The starting design is a nanobody against bacterial spermidine synthase, modelled with its binding loops resting on a mostly helical face of the enzyme.

Starting design: QVQLVESGGALVQPGGSLRLSCAASGFTFSYLGIRWYRQAPGKEREWVAGMLRFSGYTSYEDSVKGRFTISRDDARNTVYLQMNSLKPEDTAVYYCNVFSLTSYWGQGTQVTVSS

Target: MKAQIYNWHGWCGETEPDRLRAYYLEALAACGFKVLRIAEHYFTPQGYTALFLLAESHFAIHTFPEHSRTYLELSSCVPLPFARFTADFTADTTPNP

Both chains are numbered sequentially, so the nanobody's numbers follow no antibody scheme. The structures and binding effects here are computed: plausible guesses, presumably, but never measured.

In the binder's CDR2, L52 lies against target A30, C31, D88 and F89, and Y57 against A30, C31 and R84. Binder R53, F54 and S55 make backbone hydrogen bonds to target D88. Target E26 forms a salt bridge with R35 of CDR1 and a hydrogen bond with framework Y37. In CDR3, F99 covers a patch around target Y23 and F89, while L101 meets target E14 and Y23.

Each round mutates the baseline, the best design so far, and is compared with it.

## Round 1: position 52

Q: What does L to M at position 52 do?

A: Predicted affinity is lower, so leucine stays. L52 fits against target A30, C31, D88 and F89, whereas the methionine variant cannot be placed reliably. Both residues are hydrophobic, so the site may prefer leucine's compact, branched shape to a flexible chain.

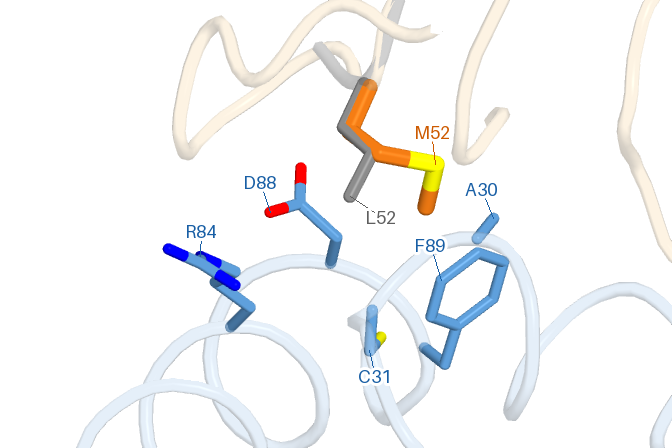
L to M at position 52, overlaid on the baseline pose, with the old side chain gray, the new one orange and target A30, C31, R84, D88 and F89 blue. Here and below, any dashes link polar atoms that lie close in one sampled model; a bond that most other predictions lack is treated as absent in the text.

## Round 2: position 99

Q: How does F to Y at position 99 fare?

A: It gives much lower predicted affinity and is dropped. F99 contacts target Y23, E26, A27, A30 and F89, a largely nonpolar patch. Tyrosine adds only a hydroxyl, which may be costly to bury there, though the variant's pose is too uncertain to confirm this.

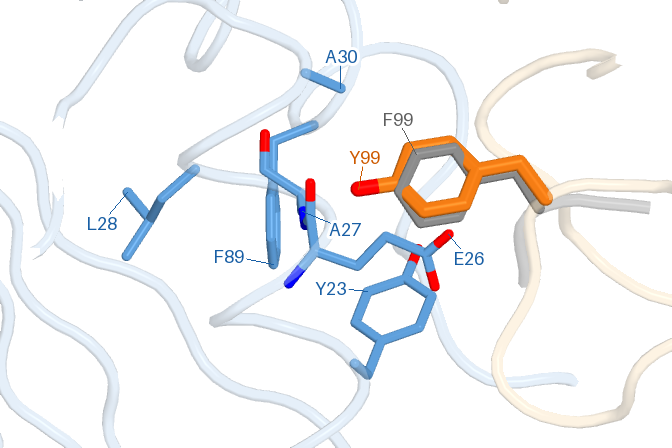
F to Y at position 99, beside target Y23, E26, A27, A30 and F89.

## Round 3: position 55

Q: What follows from S to W at position 55?

A: Predicted affinity is much lower, and serine remains. S55 sits against target R84 and hydrogen bonds to D88 through both backbone and side chain. No dependable pose emerges with tryptophan, which lacks the hydroxyl and may crowd this turn.

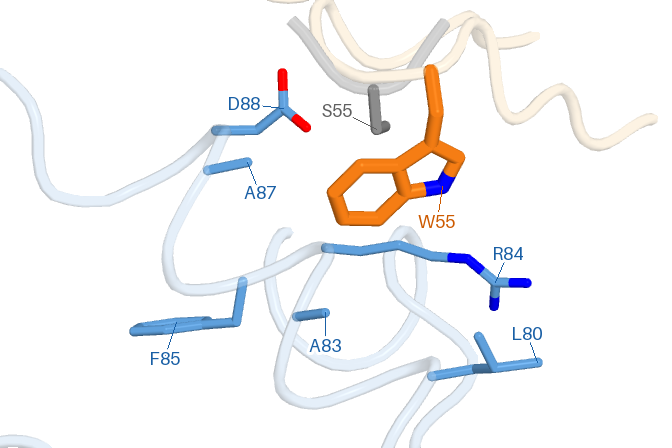
S to W at position 55, overlaid on the baseline pose near target R84, A87 and D88.

## Round 4: position 54

Q: What happens with F to E at position 54?

A: Predicted affinity is essentially unchanged, and the baseline keeps phenylalanine. Glutamate preserves the contacts with target A87 and D88, including the backbone hydrogen bond, although binder S55 loses its side-chain bond to D88. The aromatic ring therefore seems dispensable here.

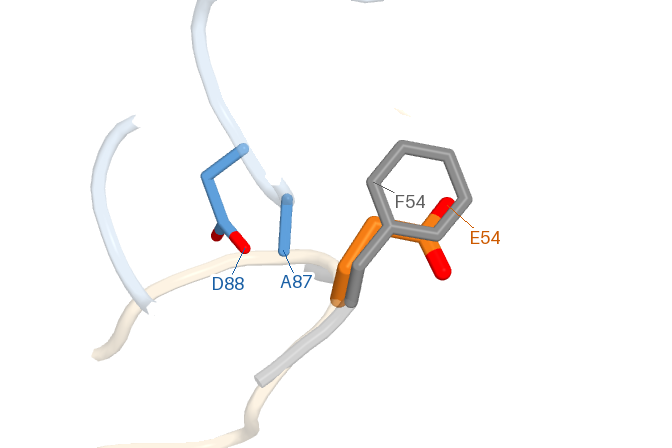
F to E at position 54, beside target A87 and D88.

## Round 5: positions 35 and 57

Q: What comes of pairing R to E at position 35 with Y to W at position 57?

A: The pair has much lower predicted affinity, and neither is kept. R35 forms a salt bridge with target E26, and Y57 rests on target A30, C31 and R84. The variant has no trustworthy pose. Glutamate would plausibly repel E26, but the larger ring at 57 could also contribute.

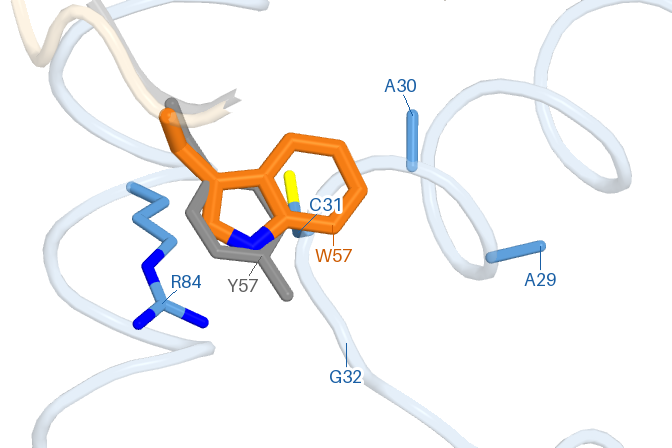
Y to W at position 57, overlaid on the baseline pose near target A30, C31 and R84.

## Round 6: positions 55 and 101

Q: How about S to R at position 55 with L to K at position 101?

A: Predicted affinity comes out much lower, so the baseline stands. Long, positive side chains replace a serine that bonds to target D88 and a leucine that touches target E14 and Y23. Either could disturb the fit, and the new contacts cannot be modelled with confidence.

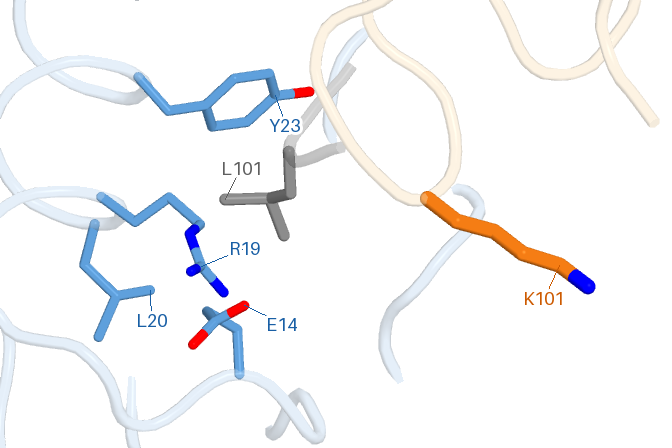
L to K at position 101, overlaid on the baseline pose near target E14, R19, L20 and Y23.

## Round 7: position 57

Q: What is the effect of Y to R at position 57?

A: The result is lower predicted affinity, and tyrosine stays. Its ring lies along target A30, C31 and R84. Arginine may bring an unwelcome positive charge next to R84, although the variant's placement is uncertain.

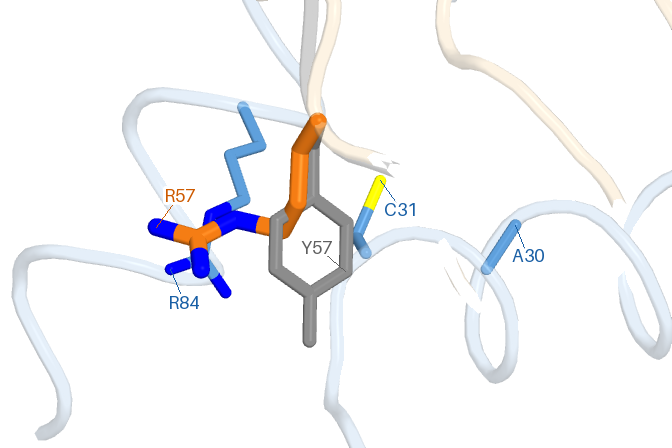
Y to R at position 57, overlaid on the baseline pose near target A30, C31 and R84.

## Round 8: positions 33 and 101

Q: What do G to M at position 33 and L to W at position 101 do together?

A: Predicted affinity is much higher, and both mutations enter the baseline. In CDR1, G33 has no lasting contact, while methionine reaches target A30 and F89. Tryptophan keeps leucine's contacts with target E14 and Y23, extends to R19, L20 and Y24, and adds a backbone hydrogen bond to R19. Binder Y37 loses its bond to target E26. Burying more surface probably outweighs that loss, but this round cannot divide the credit between the mutations.

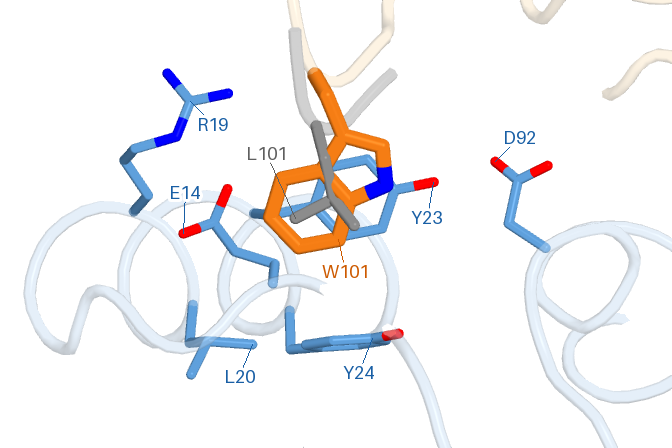
L to W at position 101, among target E14, R19, L20, Y23 and Y24.

## Round 9: position 101

Q: Where does W to I at position 101 lead?

A: To much lower predicted affinity, so tryptophan is retained. Isoleucine still meets target E14, R19 and Y23, but loses L20, Y24 and the backbone bond to R19. With binder M33 unchanged, this shows that W101 matters in its own right, probably because its broad ring spans more of the site.

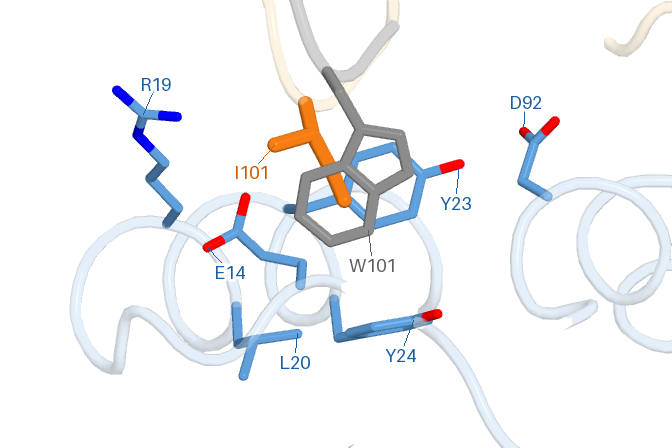
W to I at position 101, among target E14, R19, L20, Y23 and Y24.

## Round 10: positions 99 and 100

Q: What results from F to A at position 99 plus S to Q at position 100?

A: Predicted affinity is much lower, and both are discarded. Alanine gives up the ring's contacts with target Y23, E26 and F89. Glutamine hydrogen bonds to target D92, where serine only grazes Y23. Binder M33 shifts from target A30 to Y23 and E26, and binder L52 loses a contact with target R84. The missing ring is a likely cause, though it is not tested alone.

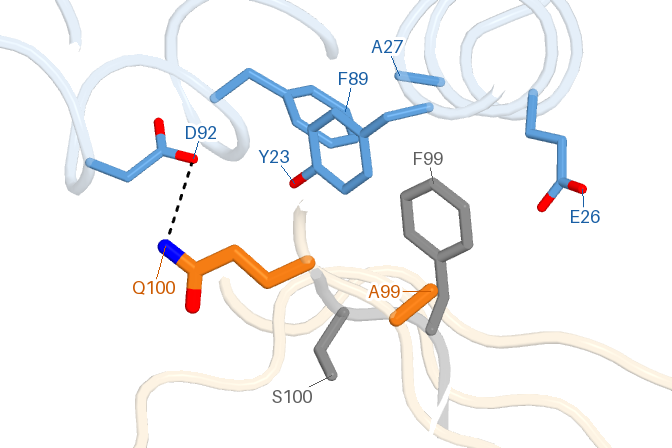
F to A at position 99 and S to Q at position 100, near target Y23, E26, F89 and D92.

## Round 11: position 100

Q: What does S to T at position 100 change?

A: Threonine gives lower predicted affinity, so serine remains. Both residues only brush target Y23, and the contacts do not explain the difference.

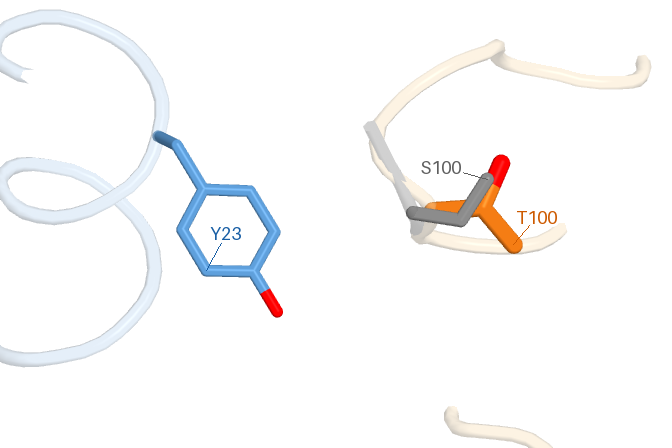
S to T at position 100, beside target Y23.

## Round 12: position 99

Q: How does F to W at position 99 fare?

A: Predicted affinity is higher, and W99 joins the baseline. It touches the same target residues as phenylalanine: Y23, E26 and F89. Binder M33 gains contact with target E26, while binder L52 and W101 lose target R84 and Y24, respectively. The larger ring may cover the patch more fully, though the contacts alone do not settle it.

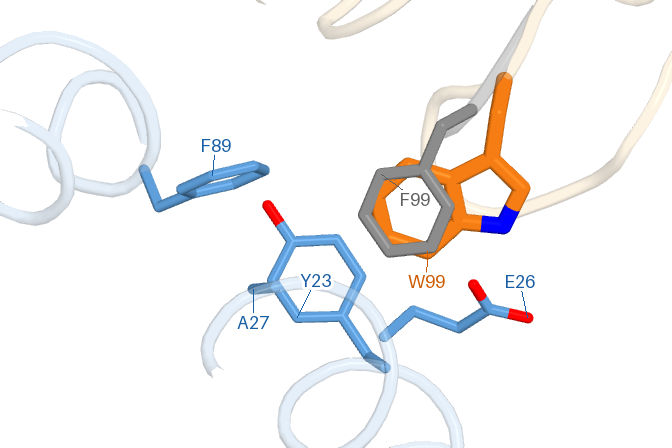
F to W at position 99, beside target Y23, E26, A27 and F89.

## Round 13: positions 54 and 57

Q: What happens when F to L at position 54 accompanies Y to R at position 57?

A: Together they give much lower predicted affinity, and neither is adopted. Leucine keeps the contact and backbone bond with target D88 and also touches A87. Arginine adds contact with target C31 and a hydrogen bond to the backbone of A30, but puts its charge close to R84, where tyrosine offers a neutral ring. Repulsion would agree with round 7, although leucine may share the blame.

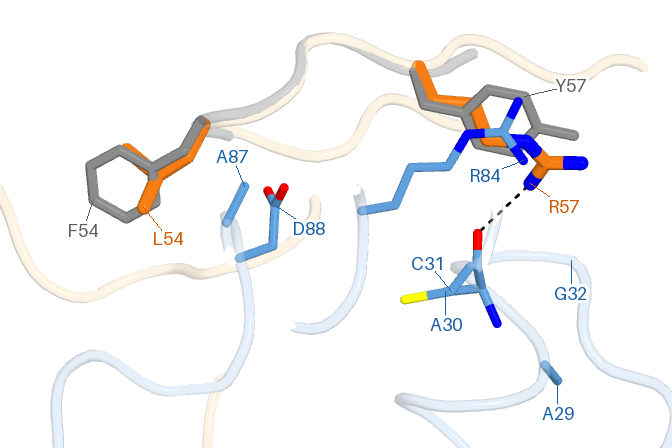
F to L at position 54 and Y to R at position 57, near target A30, C31, R84, A87 and D88.

## Round 14: positions 32 and 100

Q: How about L to F at position 32 with S to M at position 100?

A: Predicted affinity is much lower, leaving the baseline as it is. There, L32 of CDR1 rests against target Y23 and F89, but phenylalanine makes no stable contact. Methionine, like serine, merely skims Y23, and binder F54 picks up target A87. The lost packing at 32 may matter, as may replacing S100.

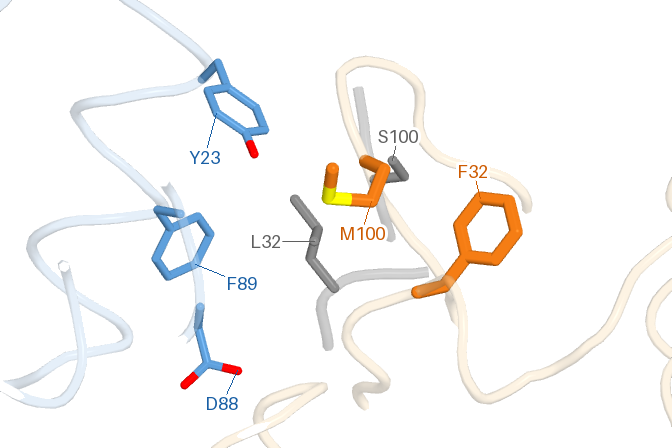
L to F at position 32 and S to M at position 100, near target Y23, D88 and F89.

## Round 15: positions 35 and 101

Q: What follows from R to T at position 35 and W to Q at position 101?

A: Much lower predicted affinity follows, and both are dropped. Threonine cannot reproduce the salt bridge to target E26, and glutamine lacks the ring that lies against target E14, R19 and Y23. Both losses plausibly count, but no reliable pose is available to separate them.

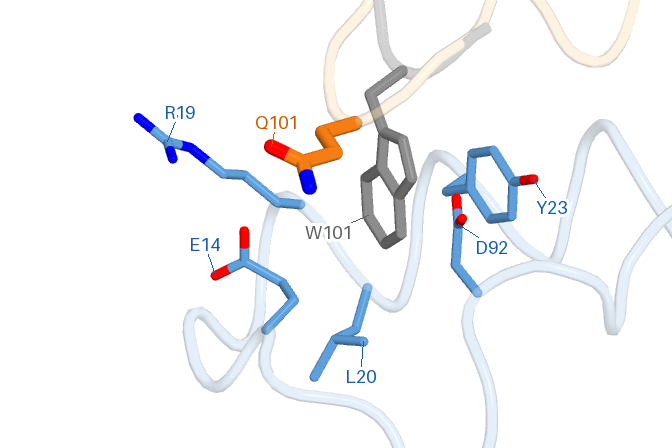
W to Q at position 101, overlaid on the baseline pose near target E14, R19, L20 and Y23.

## Round 16: position 32

Q: What is the effect of L to R at position 32?

A: Predicted affinity is higher, and R32 enters the baseline. Arginine gives up target Y23 but keeps F89 and forms a salt bridge with D92. Binder W101 regains target Y24 and hydrogen bonds to D92, while binder M33 loses target E26. Arginine probably suits this spot because its nonpolar stem can lie against a ring while its charged tip reaches an acid.

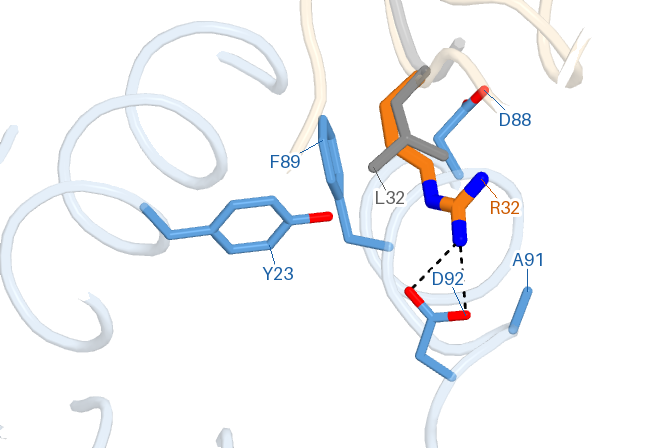
L to R at position 32, near target Y23, F89 and D92.

## What this target wants

The best design overall carries R32, M33, W99 and W101. Its predicted affinity is much higher than the starting design's, and its interface is modelled with confidence.

Final design: QVQLVESGGALVQPGGSLRLSCAASGFTFSYRMIRWYRQAPGKEREWVAGMLRFSGYTSYEDSVKGRFTISRDDARNTVYLQMNSLKPEDTAVYYCNVWSWTSYWGQGTQVTVSS

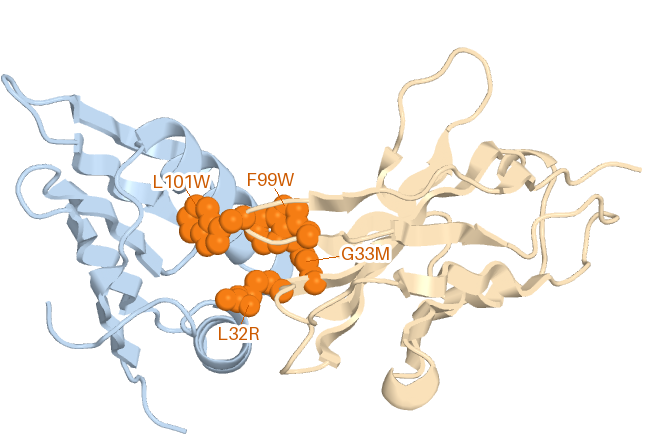
The whole final complex, with the target pale blue, the binder pale orange and the side chains that differ from the start as orange spheres.

The predictions favor large aromatic side chains in CDR3 around target Y23: tryptophan at 99 against Y23, E26 and F89, and tryptophan at 101 reaching from E14 to Y24. They also favor arginines facing the target's acids, with binder R32 at D92 and binder R35 at E26, although R35 is only ever mutated alongside another position. Binder M33 adds contact with target A30, but its separate contribution is unknown.

In CDR2, the predictions favor the original arrangement: branched L52 on the nonpolar patch, neutral Y57 beside target R84, and small S55 joining the backbone of 53 and 54 in hydrogen bonds to target D88. Position 54 tolerates glutamate.

The changes to avoid, on these predictions, are methionine at 52, bulk at 55, arginine at 57, tyrosine at 99 and a smaller side chain at 101. Serine is also best left at 100, since every variant that replaces it has lower predicted affinity despite its minimal contact with the target.